Client: What surface does this 88-residue minibinder cover? Its target is an Actinomycetes protein containing an ER-bound oxygenase mpaB/mpaB'/rubber oxygenase catalytic domain.

Target: MDEGLFGDAAVIRRVAAESLLLAGGGRATLLQIAHPDVARGVHDHSDFAERPLDRLRTTMTYVYGVLFGTRAEGEAISRAVAAVHRRVTGPGYRADDPDLQVWVNATLFDTAVLLYQRVFGPLPDAELDTCYQQYSVLATSIGCPADAWPADRAAFQRYWAHMIETVRVGAPAREIASALLRPATMPAVLRPGIPFHRFVTVGLLPEPIRAGYGYTWSARQQRRLDRGLSVTSAVYPRVPLVLRHALKDHYLRDLRQRLARRGQPRWTPPSPSGAPTPPVG

Starting binder: MTKEEVKELLKALKEIIKVLEALLPKVEEDDRKDFKDFIKFLKELKKYLEKELKNGTPPDSPENEYVLYFAIGIISFAAALFFYALKR

Predicted structure:
Amino acid sequence: MDEGLFGDAAVIRRVAAESLLLAGGGRATLLQIAHPDVARGVHDHSDFAERPLDRLRTTMTYVYGVLFGTRAEGEAISRAVAAVHRRVTGPGYRADDPDLQVWVNATLFDTAVLLYQRVFGPLPDAELDTCYQQYSVLATSIGCPADAWPADRAAFQRYWAHMIETVRVGAPAREIASALLRPATMPAVLRPGIPFHRFVTVGLLPEPIRAGYGYTWSARQQRRLDRGLSVTSAVYPRVPLVLRHALKDHYLRDLRQRLARRGQPRWTPPSPSGAPTPPVG
Amino acid sequence: MTKEEVKELLKALKEIIKVLEALLPKVEEDDRKDFKDFIKFLKELKKYLEKELKNGTPPDSPENEYVLYFAIGIISFAAALFFYALKR
């Protein structure tokens, strides 16, 4: 029986299954497009203004398919994403550039472990090292060379610090961020939740990235976020698993239904929004 | 989303709204408007989900997918406040 890339007890599955990580989707996206080449790919090759959630849906389907699907399911969604990335090119950039694939995947890993550990407490170092190595699969499944992924967590920490200090948020990134944080096409019932989404997203950004976007963030706002996360850590682990795993289960069912209708394990993303799939925590 | 998942979301929303309303008088004055606005938002989301469940509209429509998607994310954070209040 094909169980896929990981067993049920794998650290990456324990971390990635949590619906909590959705709160980091905005953080991961804004970090990704802080890299100018990623931003140009999204800006020039996607419908970010009219379909801002398509990228999130594609990313969720990819992550859950690779991490929780059978090998056939993971390969099918990986082929579809890789094909999209091969088409996202422009002057001086390619979405399938290993350097961009590593950066995008780094934002997924950092965001996932940031939120998981803030809510469940620090992972033991051995488990965090294991999870780190396991996360490389989200880059290598779409063609990134394995040796492009930083060799260990110490190398990753140096890489991350360097990238946070050197990426420069440009005008294309600011346009995408505006659409994400003030979506014009969001269903009316969800619009009152947008200020909360903005608050969490901006608050979770590293300060140099937040400053690059021109967002203000006060000590008072930081205390509110810290209190919210502390309350979350006291209570979220006791939430019924049906809710904690609902996003994972939803996107796996969707993937499986789409593959079954075709009679072949081929996933096609919703209408091309064009961009490299933004990883979500 | 399955009908079971929508029913679980509705149960969680009902309890979270009740707890947040009870907490409202204890919220700092500067935060009270934002807290009220969040409660109002949760009530509108609850009404929307109740309508969808009662009418039998398939949850996989584009509008329903976005609503259910954000409901899970928002309820994950709001559920933490609910369980925190129960422990106190």

Consultant: It covers a mostly helical, hydrophobic surface edged by charged target residues such as R57, R220 and R253. The binder's third helix makes most of the contacts. Every structure and outcome here comes from a computational prediction, unconfirmed by experiment.

Client: What does F41H do in the binder's second helix?

Consultant: It is predicted to bind worse. F41 rests against the target's P192 and G193, a nonpolar spot that probably suits polar histidine less well. The mutant cannot be placed reliably, so its contacts are unknown.

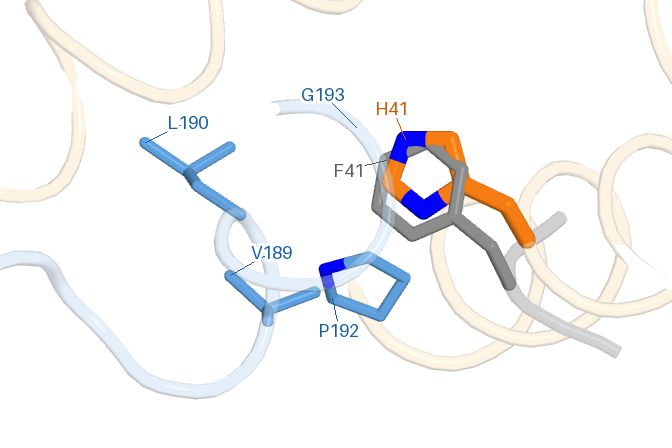
F41H near target L190, P192 and G193, with the old side chain gray, the new one orange and target residues blue. Only one of the repeated predictions is pictured each time, with dashes for its possible hydrogen bonds; the discussion ignores those that don't recur across predictions.

Client: And F41L+I72V+F83Y?

Consultant: Predicted affinity decreases, with no dependable pose. The mutations shrink both F41 and the third helix's I72, which meets target A246 and L247; F83 has no stable partner. Lost packing is plausible, but no single mutation can be blamed.

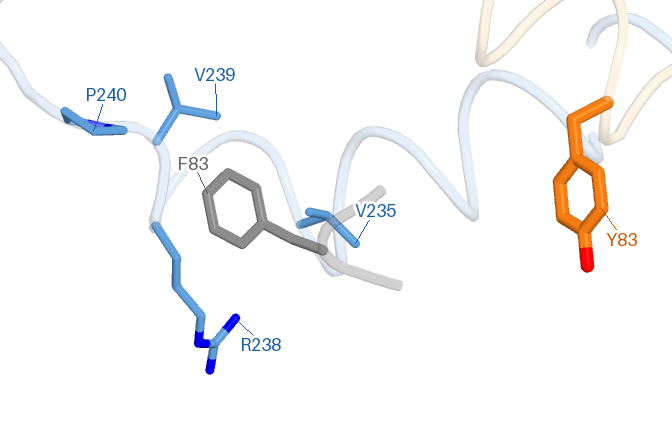
F83Y laid onto the earlier pose, near target V235, R238 and V239.

Client: What about E8F, in the first helix?

Consultant: It is predicted to be neutral. E8 touches target V242 and L243, while phenylalanine keeps only L243. The binder shifts, so its E5 gains a hydrogen bond to target H250 while its S76 leaves Y236, changes that may cancel out.

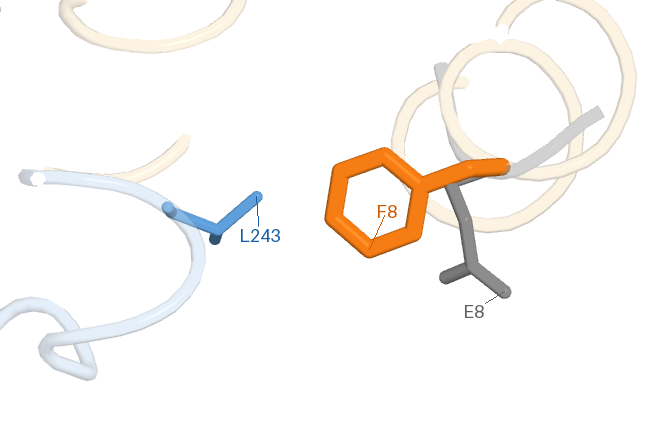
E8F beside target L243, with the old binder laid onto the new pose.

Client: How does F83I fare, late in the third helix?

Consultant: Predicted binding hardly changes. Isoleucine reaches target V231, where phenylalanine has no lasting contact, but this apparently adds little. The starting design remains the current lead.

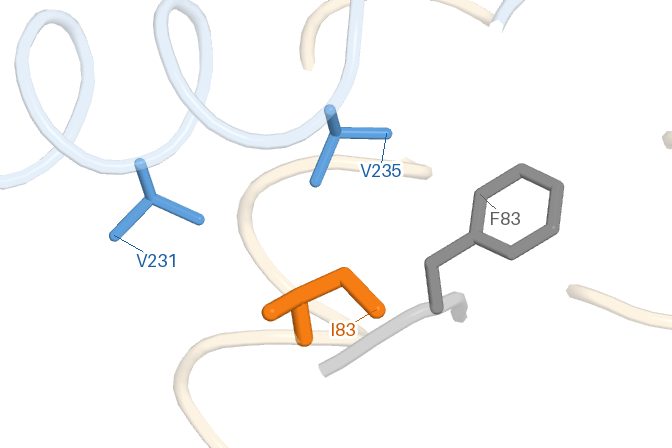
F83I near target V231 and V235, with the old binder laid onto the new pose.

Client: And D30R+E65V+F83L?

Consultant: This mutant is less likely to bind, by the model, and its placement is uncertain. E65V removes a salt bridge to target R57, and D30R puts a positive charge near target R220. Either could hurt, and F83L's share is unknown.

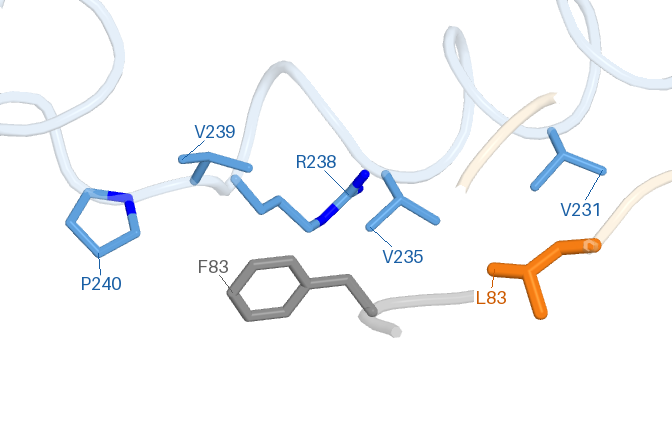
F83L laid onto the earlier pose, near target V231, V235 and V239.

Client: What happens with Y69H, in the third helix?

Consultant: It is predicted to bind better, and becomes the current lead. Histidine keeps tyrosine's contacts with target L22, L56 and Y251, adding L247 and a hydrogen bond to Y251. A compact ring with a polar edge seems to suit this pocket.

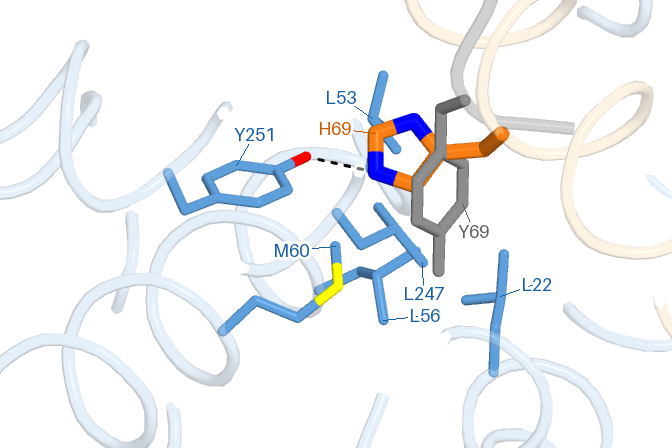
Y69H among target L22, L56, L247 and Y251.

Client: What does F77M do on that background?

Consultant: Predicted affinity stays about level, so it is not kept. Methionine holds target A23 and L229 but gives up phenylalanine's L20 and V200. New contacts from the binder's nearby A80 and L81 may compensate.

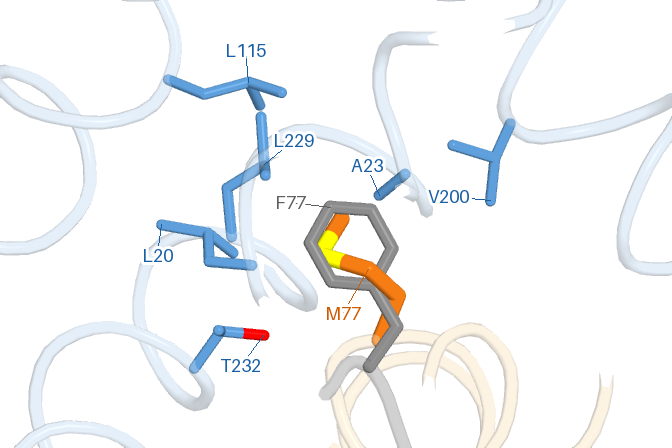
F77M among target L20, A23, V200 and L229.

Client: How about D31Q+L45Q+E65A?

Consultant: It is predicted to bind far worse, with no trustworthy pose. The binder's E65 again loses its salt bridge to R57, while D31 and L45 only graze the target. Polar glutamine at 45 might also disturb the binder's core, but the effects cannot be separated.

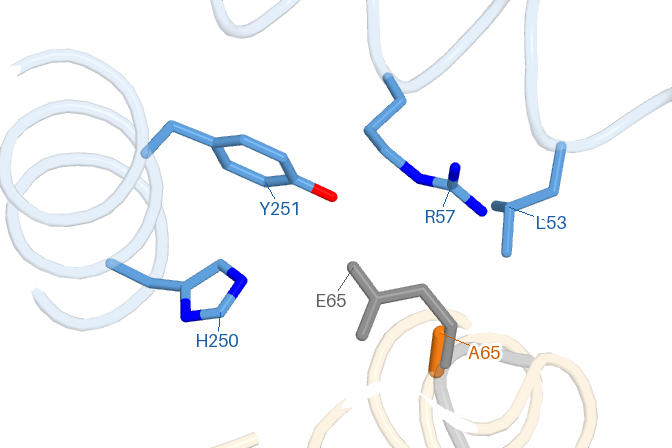
E65A laid onto the earlier pose, near target R57, H250 and Y251.

Client: And M1F+A79P?

Consultant: The pair is predicted to boost binding, and both are carried forward. At the N-terminus, F1 keeps the backbone hydrogen bond to target H250 and adds packing against A246, L247 and H250. P79 loses alanine's contact with target V231. The added ring is a plausible cause, though it is not isolated.

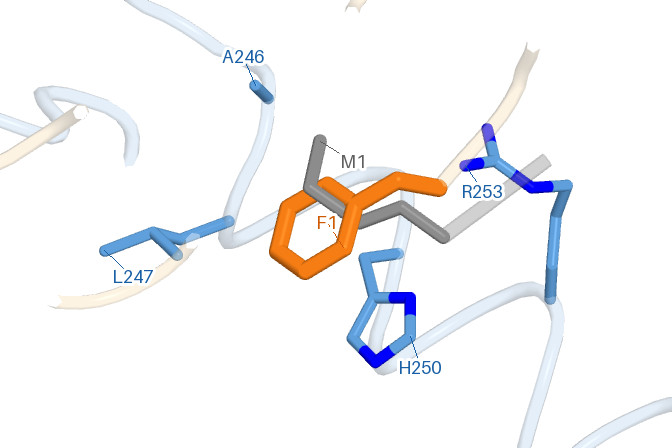
M1F beside target A246, L247 and H250.

Client: What comes of F1M+E5K?

Consultant: Predicted affinity decreases sharply. Methionine lets go of target A246 and L247. In the first helix, lysine trades glutamate's salt bridge with target R253 for one with D249. Relieving the like-charge pairing with D249 looks attractive, but apparently cannot offset the combined losses.

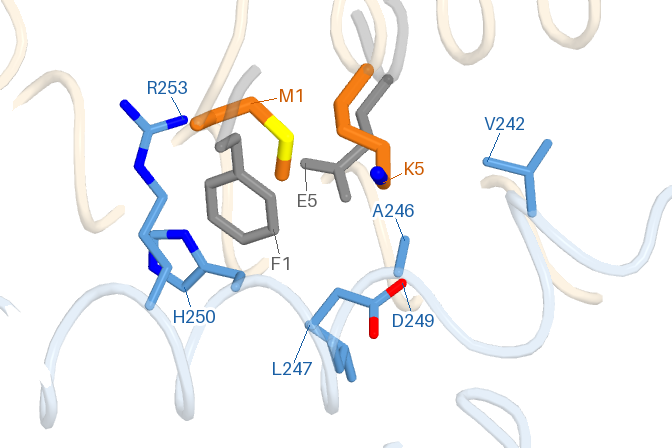
F1M+E5K near target A246, L247, D249 and R253.

Client: And G73F+R88D?

Consultant: This mutant is more likely to bind, by the model, and takes over as the current lead. G73, midway along the third helix, only brushes target L22; phenylalanine reaches A23, F196, H197 and V200, probably filling a hollow. D88 has no stable contact, though removing a positive charge near target R220, R224 and R227 may also help.

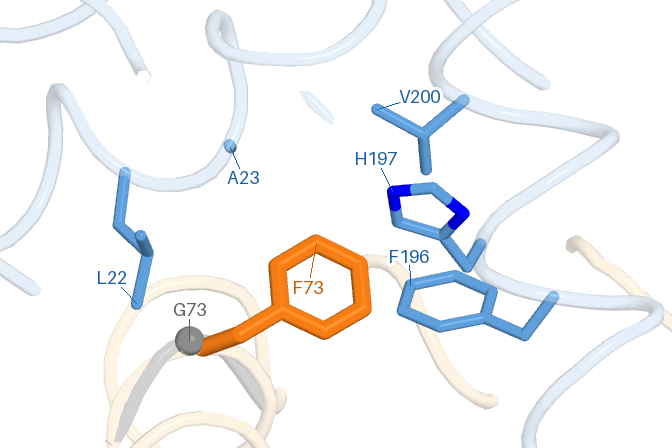
G73F among target A23, F196, H197 and V200.

Client: What about F1I+F73H+F83K?

Consultant: It is predicted to be strongly deleterious. I1 retains only the backbone hydrogen bond, and H73 loses target H197 and V200. F83 by now lies against target R224, R227 and G228; lysine leaves them, perhaps repelled. All three losses may contribute.

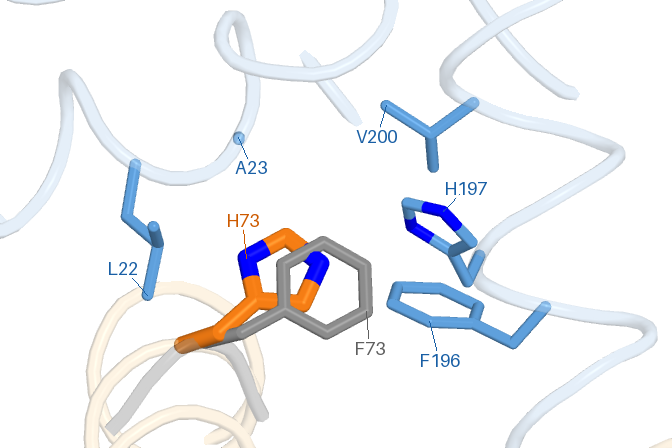
F73H among target A23, F196, H197 and V200.

Client: How does F41Y+H69R compare?

Consultant: It is predicted to diminish binding. Y41 loses target L190, while R69 keeps the hydrogen bond to target Y251 and adds M60 and L247. The contacts alone do not explain this; placing a hydroxyl and a charge in nonpolar surroundings may be costly.

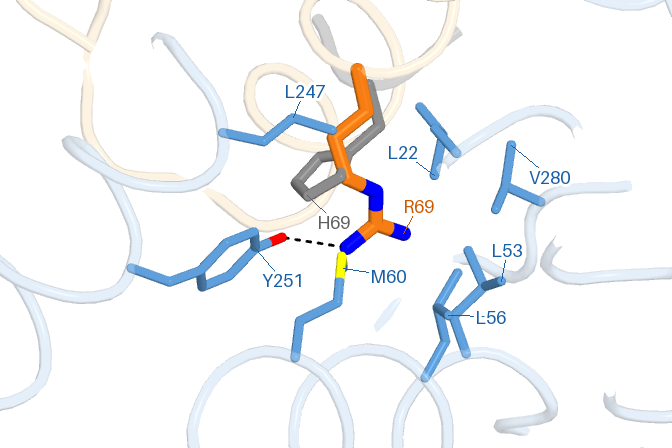
H69R among target L56, M60, L247 and Y251.

Client: And D30E+F83E+K87P?

Consultant: Predicted affinity increases, and all three join the current lead. E83 stays against target R224 and R227, E30 edges toward R220, and P87 skims R227 where lysine skims Q221. Together they make the binder more negative beside these arginines, a likely reason for the gain.

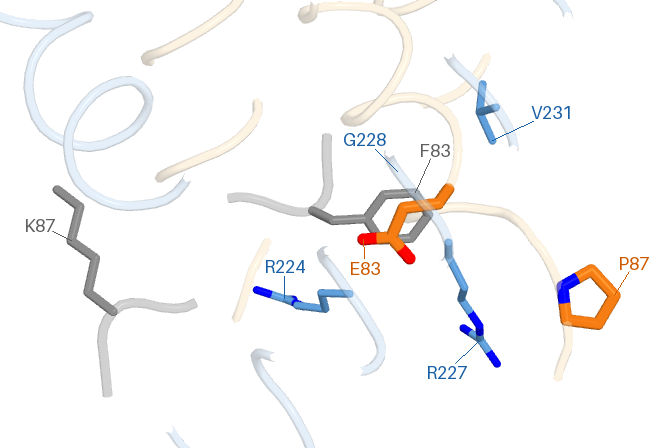
F83E+K87P near target R224 and R227, with the old binder laid onto the new pose.

Client: What does E28P+S76A+F77M do?

Consultant: It is predicted to be beneficial, so all three are kept. A76 meets target L20 and Y236 as serine does, M77 covers less of the target than phenylalanine, and P28 sits in a loop without target contact. F77M alone is predicted neutral in an earlier design, so alanine's helix preference or a stiffer loop may matter, but the contacts leave this unresolved.

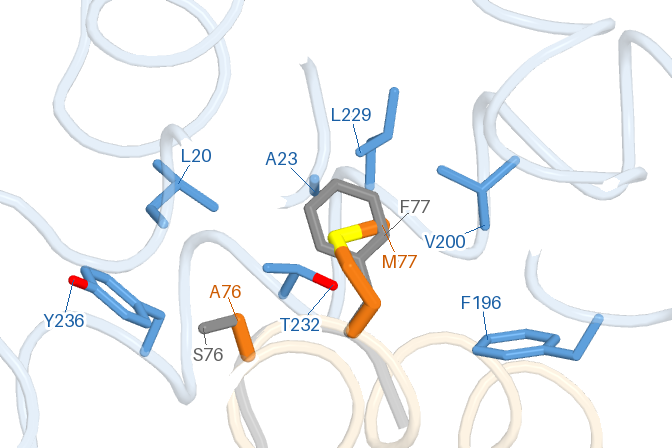
S76A+F77M among target L20, A23, F196, V200 and Y236.

Client: And D34M+L81A+Y84F?

Consultant: This mutant is predicted to bind worse. A81 loses leucine's contact with target F196, although F84 settles against F199 and R224, where tyrosine only grazes R224. Position 34 stays off the interface. Losing leucine's bulk may outweigh the gains, though that change is not isolated.

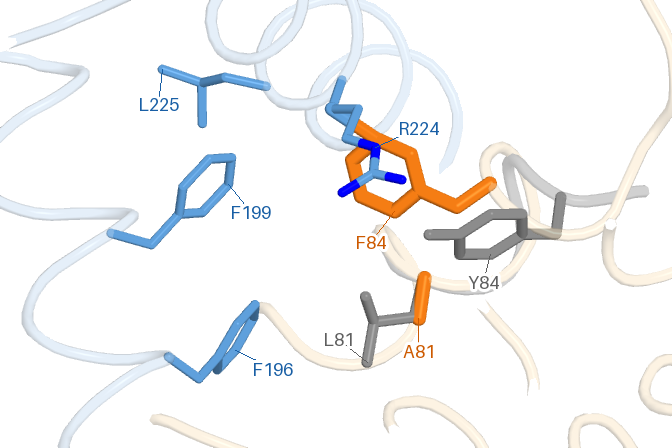
L81A+Y84F near target F196, F199 and R224.

Client: Which design comes out best overall?

Consultant: The one carrying M1F+E28P+D30E+Y69H+G73F+S76A+F77M+A79P+F83E+K87P+R88D. It is predicted to bind far better than the start, with a confidently modelled interface.

Final binder: FTKEEVKELLKALKEIIKVLEALLPKVPEEDRKDFKDFIKFLKELKKYLEKELKNGTPPDSPENEYVLHFAIFIIAMAPALFEYALPD

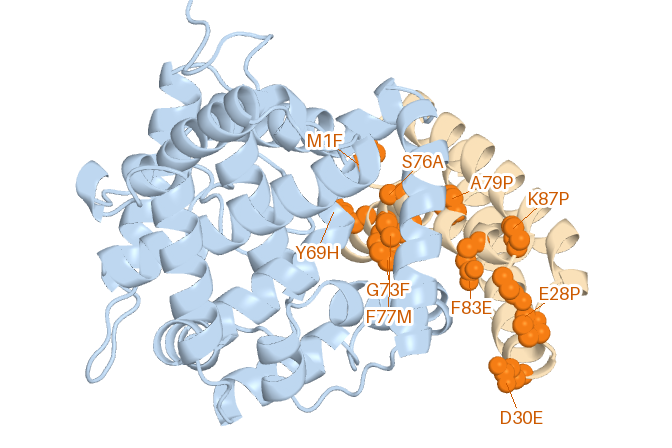
The final complex, with the target pale blue, the binder pale orange and side chains that differ from the start as orange spheres.

Client: So what does this target want from a binder?

Consultant: The predictions favor a hydrophobic third helix, with F70, F73, M77 and L81 covering the target around F196, H197 and V200, and a compact H69 hydrogen-bonding to target Y251. On the flanks they favor phenylalanine at binder position 1, against A246, L247 and H250, and at 41, against L190, P192 and G193.

Around the rim they favor acidic side chains facing the target's arginines: E5 with R253, E30 with R220, E65 with R57, and E83 with R224 and R227.

They disfavor polar rings at binder positions 41 and 73, losing the acid at 65, trimming F1 or L81, and positive charges at 5, 30, 69 or 83. Most of these preferences come from combined mutations, so they are less certain than those isolated by F41H and Y69H.